Interviewer: What surface of the target does the binder cover?

Designer: The nanobody sits on a largely acidic loop of bacterial Immunity protein 51, and on the helices and strands beside it. None of these binders has been made or assayed, so structures and binding effects alike are predictions.

Interviewer: The target sequence is: MNNNFDEKIKPFFFVEHENTASLCLNVGEYKAEIFEEREDEGFEGSGYDWQSLALVFLDEKVPELRDVIDFDSEASMFCAYSSDIEALKKFALLFKEACEDDKLIRDLFSRAELD

The starting nanobody is: QVQLVESGGGLVQPGGSLRLSCAASGRDLGLVFSRALAWFRQAPGQGLEAVATITGRQGSTYYADSVKGRFTISRDNSKNTLYLQMNSLRAEDTAVYYCAAIRFLTFEVVYWGQGTLVTVSS

The two are predicted to dock like this:
């Protein structure tokens, strides 16, 4: 099956394991300009900064997923994971959609805390 | 930086109980809350053993076979604290116990605690 899901979430990519899945992004290119707008506060667009943005998104737009999405990010990679694979897929689609909405994503980012 | 400091270790008789705590503090507390946490131990002359792990928000737990049914890992994200309840302690549980923040899939340690000694002796 050619995976329309995989295409919809690019540049994020989805990795399935035995009983879990991960949603990942190699940081530094996609939407980097958003993080640059708060560079003076210490945001670098790292995987940790992407995680801070995702936390705001979870809390404000998909609070029903808040307790089922975990994070495993590092400086060069944003990483979210869950044992509830369908919940993670829902998160992936909705978060990617929010990232493509410039006004929304900048508004959400304005409340992100530095990690 | 994240700082992890353990407490609650000490001397206890076989069959007894102890509760270990690990406080997480430092810059960027959201980072700590989102990461899986674990307890490791190292007995004299032995390598490190992963004892228990717990995920950040989901709170899923995993235990070494040697402690299943006797140890319970838990976390309180509002207090930035990780716990290990140790019941039915045995002499072979004597070790230095470390809390750690880990990478979920690999168990690679990102931040170590300093360790707390647990001695189980008659």
């Amino acid at each position: 099956m050619n995976n329309n899901f995989d295409e919809k979430i690019k540049p994020f990519f989805f990795v399935e394991h035995e009983n879990t899945a991960s949603l990942c992004l190699n940081v530094g290119e996609y939407k980097a300009e958003i993080f640059e707008e708060r560079e003076d506060e210490g945001f670098e667009g790292s995987g940790y900064d992407w995680q801070s943005l995702a936390l705001v998104f979870l809390d404000e737009k998909v609070p029903e997923l808040r307790d089922v999405i975990d994070f495993d990010s590092e400086a060069s990679m944003f990483c979210a994971y869950s044992s509830d694979i369908e919940a993670l897929k829902k998160f992936a689609l909705l978060f990617k959609e929010a990232c493509e909405d410039d006004k929304l994503i900048r508004d959400l980012f304005s409340r992100a805390e530095l990690d | 930086q994240v700082q992890l400091v353990e407490s609650g270790g000490g001397l206890v008789q076989p069959g007894g109980s102890l509760r270990l705590s690990c406080a997480a503090s430092g810059r960027d507390l959201g980072l700590v809350f989102s990461r899986a946490l674990a307890w490791f131990r190292q007995a004299p002359g032995q390598g490190l053993e992963a004892v228990a792990t717990i995920t950040g928000r989901q709170g899923s737990t995993y235990y070494a076979d040697s402690v299943k049914g006797r140890f319970t890992i838990s976390r309180d994200n509002s207090k930035n604290t990780l716990y290990l309840q140790m019941n039915s302690l045995r002499a072979e549980d004597t070790a230095v116990y470390y809390c750690a923040a880990i990478r979920f899939l690999t168990f690679e340690v990102v931040y170590w605690g300093q360790g707390t000694l647990v001695t189980v002796s008659s």

Numbering runs sequentially along each chain, without an antibody scheme. What does R to I at position 35, in the binder's CDR1, do?

Designer: R35 forms a salt bridge with target D72 and a hydrogen bond to the backbone of S73. The mutation is predicted to impair binding severely. No reliable pose emerges, plausibly because isoleucine can supply neither interaction.

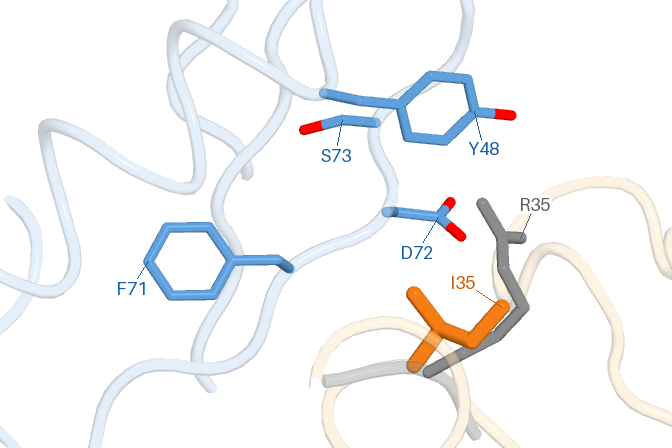
R to I at position 35, with the old side chain gray, the new one orange, and target residues including D72 and S73 blue. These views use one predicted model apiece and draw its polar contacts as dashes; the text counts only contacts that most of the models share.

Interviewer: And Q to H at position 58, in CDR2?

Designer: Q58 hydrogen-bonds to target S83 and, through its backbone, to D70. This variant ranks far worse than the start. Its placement is uncertain, so I can only suggest that a rigid ring substitutes poorly for glutamine's flexible amide.

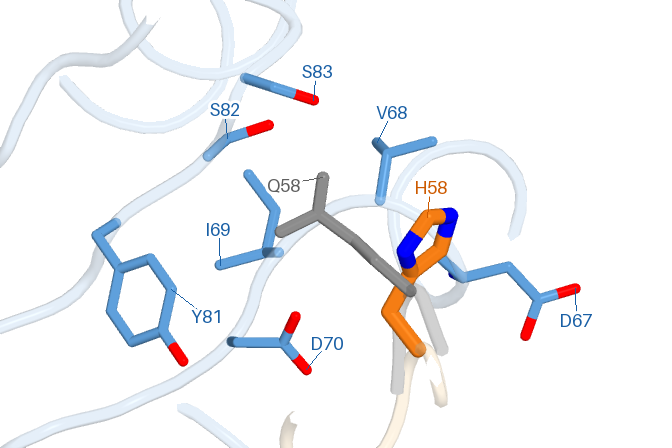
Q to H at position 58, beside target D70 and S83.

Interviewer: What about D to G at position 28, in CDR1?

Designer: D28 only grazes target D115. The predicted effect is positive, and this variant becomes the incumbent, the design that further mutations build on. Glycine also just grazes D115, and binder T55 loses a hydrogen bond to target D70. Removing a negative charge near an aspartate may help, as may binder R57 no longer crowding the like-charged target R66.

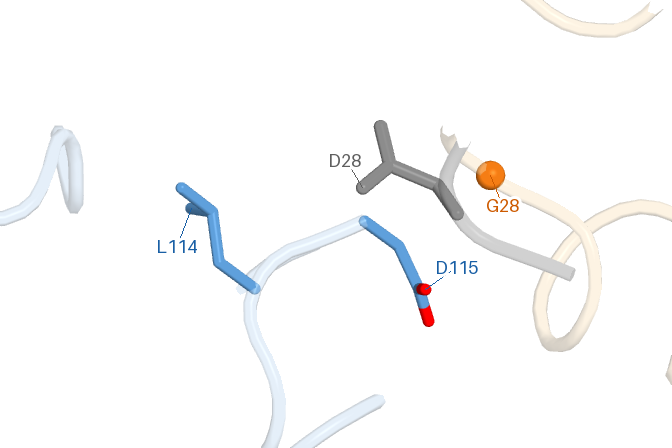
D to G at position 28, near target L114 and D115.

Interviewer: How does T to R at position 55 fare?

Designer: In the incumbent, this CDR2 threonine lightly brushes target D70 and Y81. The variant ranks worse. Arginine makes only glancing contacts, while binder G56 and R57 lose hydrogen bonds to target D70 and R66, respectively. The larger side chain probably displaces its neighbours.

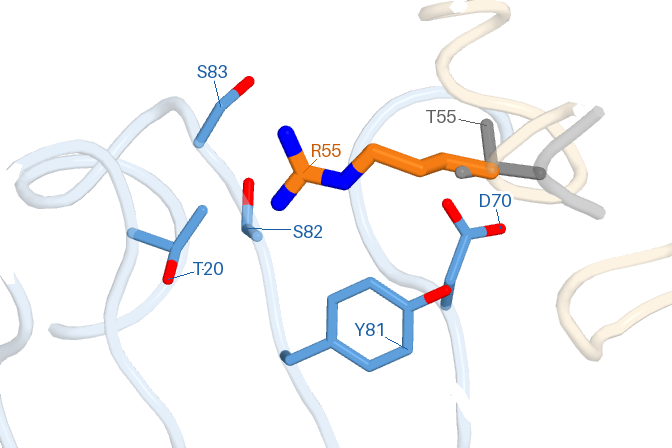
T to R at position 55, with target T20, D70, Y81 and S83.

Interviewer: Take two together: S to R at position 34 and F to G at position 107.

Designer: S34 in CDR1 hydrogen-bonds to target Q51, and F107 in CDR3 has no lasting contact. The pair is predicted to be beneficial, and both mutations join the incumbent. R34 lies against target L55 and forms a salt bridge with D115, while G107 makes no stable contact. The arginine's contacts are a plausible reason, but the two effects cannot be separated.

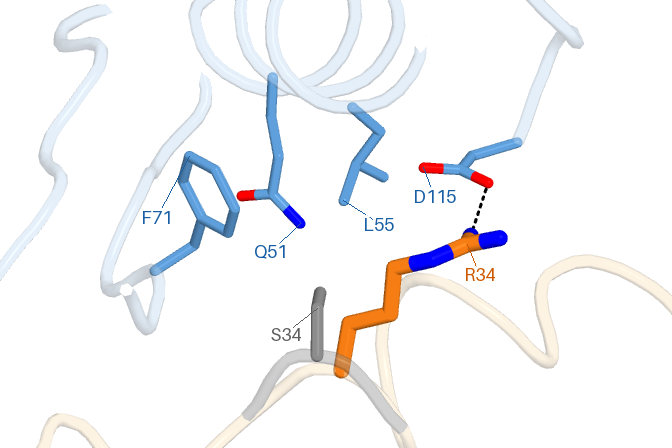
S to R at position 34, among target Q51, L55 and D115.

Interviewer: What about R to G at position 34 with Q to R at position 58?

Designer: R34 holds those L55 and D115 contacts. Q58 now nestles against target V68, D70 and S82, with hydrogen bonds to D70 and S83. The predicted effect is strongly negative. There is no trustworthy pose to inspect, and either substitution could be responsible.

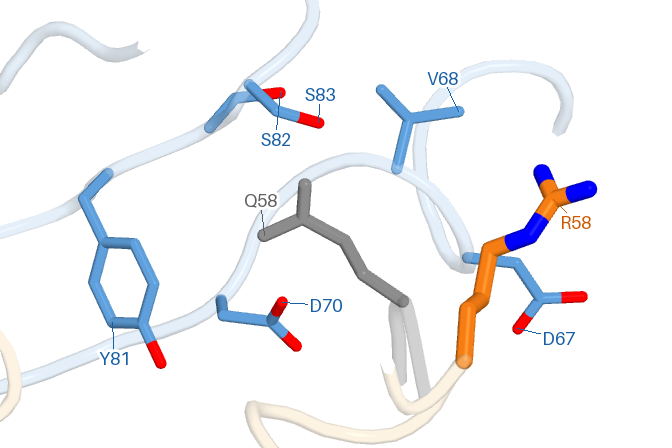
Q to R at position 58 in the double variant, near target V68, D70 and S83.

Interviewer: And Q to R at position 58 alone?

Designer: It replaces the same glutamine between target D70 and S83, and is predicted to impair binding greatly. Arginine merely skims target D67 and V68. A positive charge might seem suited to an acidic surface, but this spot appears to depend on glutamine's size and hydrogen-bonding geometry.

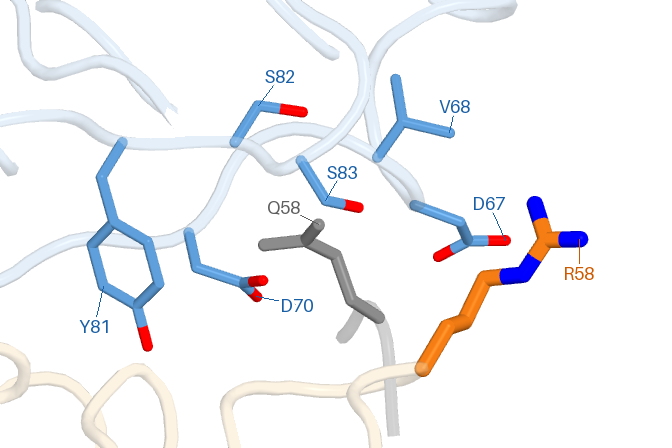
Q to R at position 58, with target D67, V68, D70 and S83.

Interviewer: In CDR3, what does F to K at position 104 do?

Designer: F104 rests on target Y81, and its backbone hydrogen-bonds to D72. The variant ranks far worse. Lysine keeps both contacts and adds a hydrogen bond to target T20, but binder Q58 loses its hydrogen bonds to target D70. The aromatic ring may help seat the wider interface.

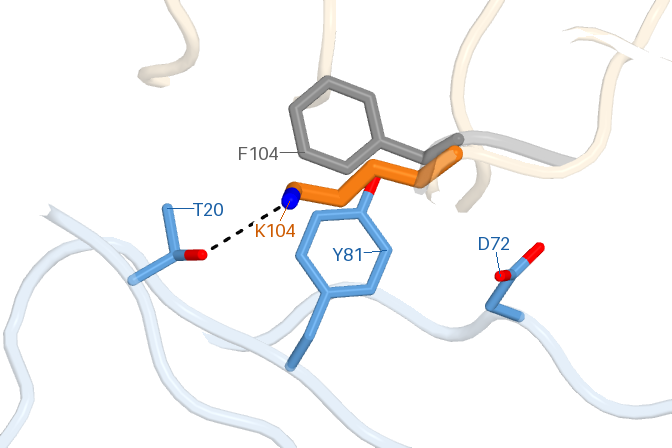
F to K at position 104, beside target T20, D72 and Y81.

Interviewer: How about R to K at position 34 with L to N at position 105?

Designer: R34 contacts target L55 and D115, and L105 leans on target H17. Together the mutations are predicted to be deleterious. Lysine preserves arginine's contacts, whereas asparagine trades H17 for a hydrogen bond to target S22. That lost packing is a reasonable suspect, though neither mutation is seen alone.

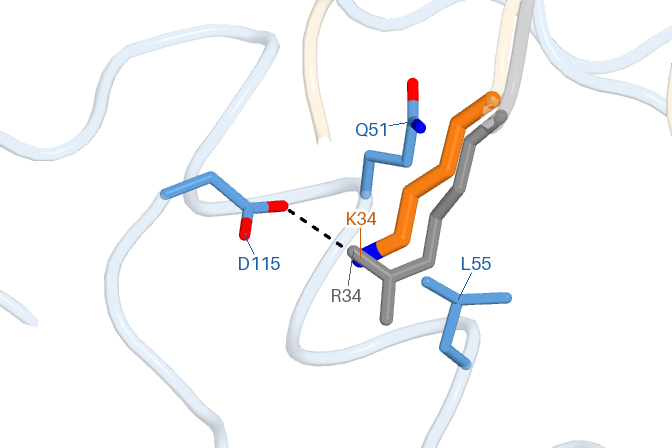
R to K at position 34, near target Q51, L55 and D115.

Interviewer: And F to L at position 104?

Designer: The phenylalanine again starts with its contacts to target Y81 and D72. The predicted effect is negative. Leucine retains both, yet binder T55 comes away from Y81 and binder Q58 loses its backbone bond to target D70. Hydrophobic character seems to replace only part of what the flat ring provides.

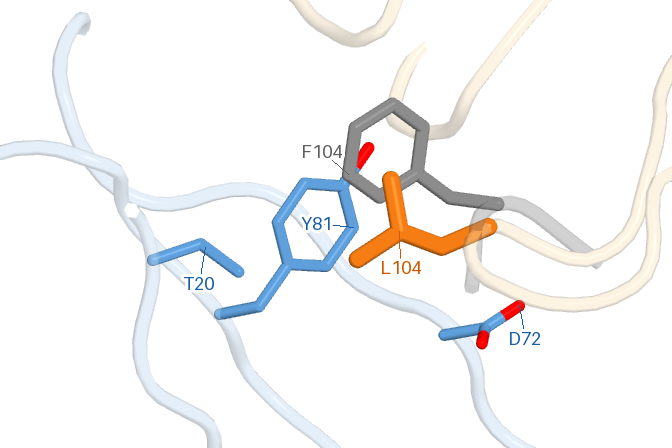
F to L at position 104, with target T20, D72 and Y81.

Interviewer: What happens with L to R at position 31, in CDR1?

Designer: L31 sits against target Y48 and D115. This mutation is predicted to improve binding, and it is carried forward. Arginine keeps both contacts and adds a hydrogen bond to the D115 backbone. Its long stem probably packs as leucine does, leaving the polar tip free to bond.

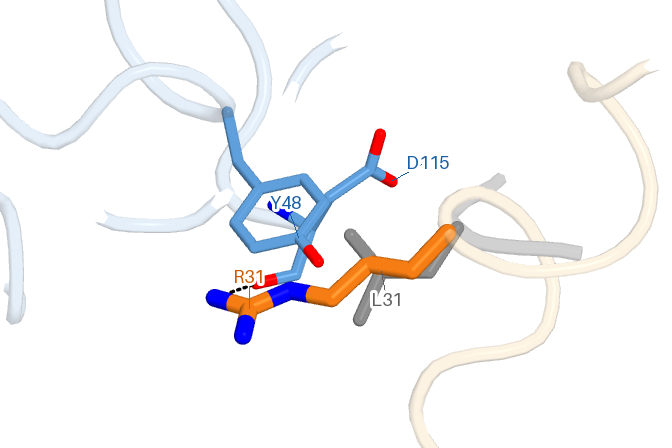
L to R at position 31, beside target Y48 and D115.

Interviewer: On this incumbent, what does Q to R at position 58 do?

Designer: Q58 still bonds to target D70 and S83. The mutation is predicted to be strongly deleterious. Arginine hardly reaches target D67 and V68, and binder G56 and R57 each lose a hydrogen bond, suggesting that a poor fit disturbs the surrounding loop.

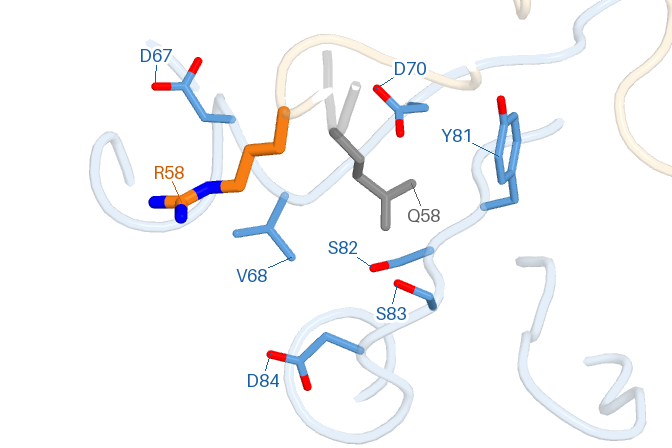
Q to R at position 58, among target D67, V68, D70 and S83.

Interviewer: What about R to I at position 34 with T to S at position 55?

Designer: R34 engages target L55 and D115, and T55 now rests against target Y81. This pair ranks far worse than the incumbent. Isoleucine touches target L55 and F71 but cannot form the salt bridge, and serine has only faint contact with D70 and Y81. Either change, or both, could account for the result.

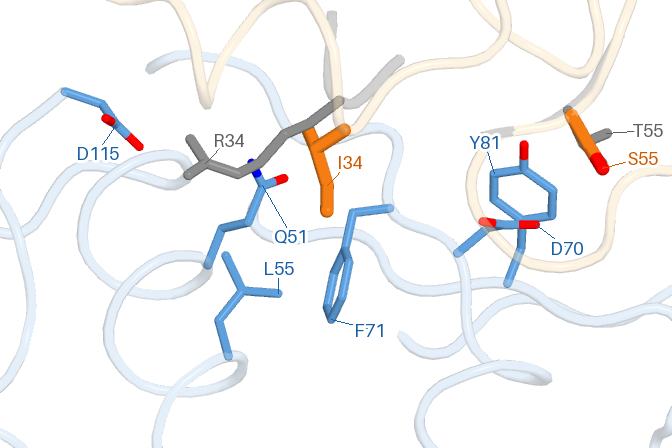
R to I at position 34 and T to S at position 55, with target L55, F71, Y81 and D115.

Interviewer: And R to I at position 35 in this background?

Designer: R35 still pairs with target D72 and bonds to the S73 backbone. The predicted effect is large and negative. Isoleucine only brushes target F71, and binder L105 shifts from target H17 toward D72 and Y81. Both isoleucine variants point to a need for arginine's polar contacts here.

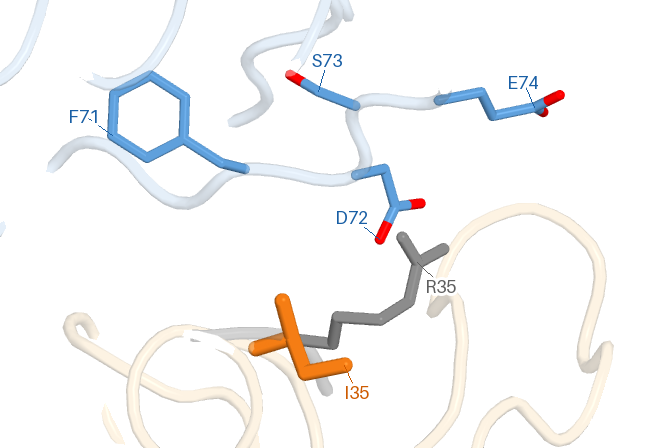
R to I at position 35, near target F71, D72 and S73.

Interviewer: How does R to H at position 34 fare?

Designer: R34 has its packing against target L55 and its salt bridge to D115. The mutation is predicted to be roughly neutral, so the incumbent keeps arginine. Histidine holds L55 without the salt bridge, which suggests that the bridge is dispensable.

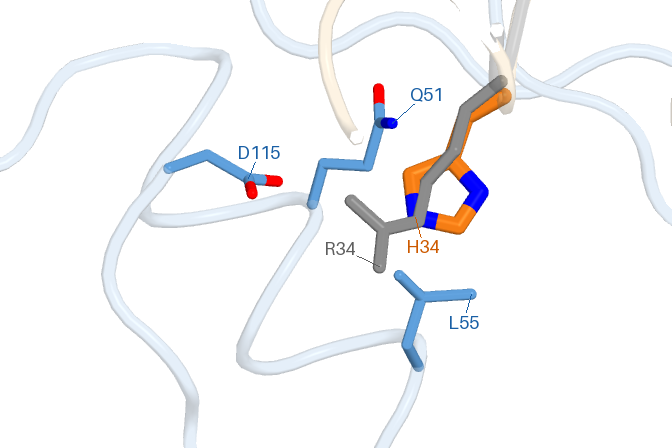
R to H at position 34, beside target Q51, L55 and D115.

Interviewer: What about Q to Y at position 58 with V to K at position 110?

Designer: Q58 has its network around target D70 and S83, while V110 in CDR3 makes no persistent contact. The pair is predicted to impair binding substantially. Tyrosine lies against target D67 instead, and lysine gains a salt bridge with target E74. Losing the glutamine network is the likelier cause given the other variants at 58, although this one does not isolate it.

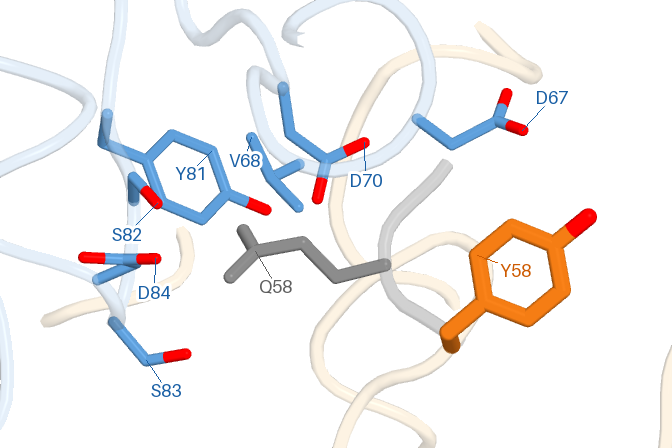
Q to Y at position 58, with target D67, D70 and S83.

Interviewer: Which design ranks best overall?

Designer: The one carrying D to G at position 28, L to R at position 31, S to R at position 34 and F to G at position 107. It ranks far better than the start, and its interface is predicted with confidence.

Its sequence is: QVQLVESGGGLVQPGGSLRLSCAASGRGLGRVFRRALAWFRQAPGQGLEAVATITGRQGSTYYADSVKGRFTISRDNSKNTLYLQMNSLRAEDTAVYYCAAIRFLTGEVVYWGQGTLVTVSS

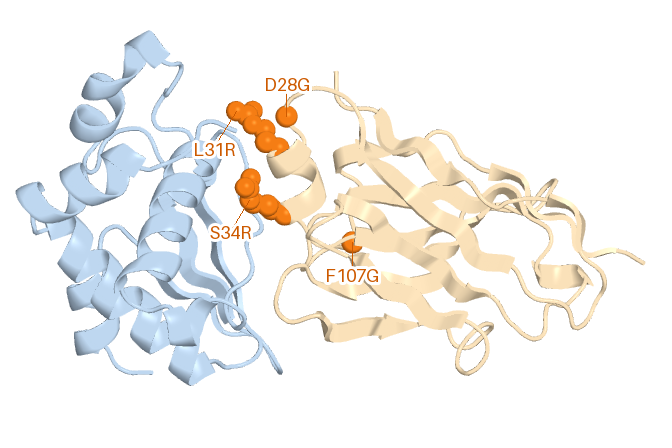
The whole final complex, with the target pale blue, the binder pale orange and side chains that differ from the start as orange spheres.

Interviewer: What does this target want from a binder?

Designer: The predictions favor a close fit to the target's acidic loop from D70 to E74. On the binder, that means glutamine at 58 for target D70 and S83, arginine at 35 for D72 and S73, and phenylalanine at 104 against Y81. The backbones of binder G56 and R57 also bond to D70, and binder R103 pairs with E74, though these positions are never varied.

Around that core, they favor glycine over aspartate at binder position 28, arginine at 31 for target Y48 and D115, and arginine or histidine at 34 against target L55. Leucine at 105, on target H17, has weaker support.

They argue against replacing binder Q58 or R35, removing the ring at 104, or putting a bulky arginine at 55. Even on this acidic surface, added positive charge appears to help only where it fits without displacing the hydrogen bonds around target D70.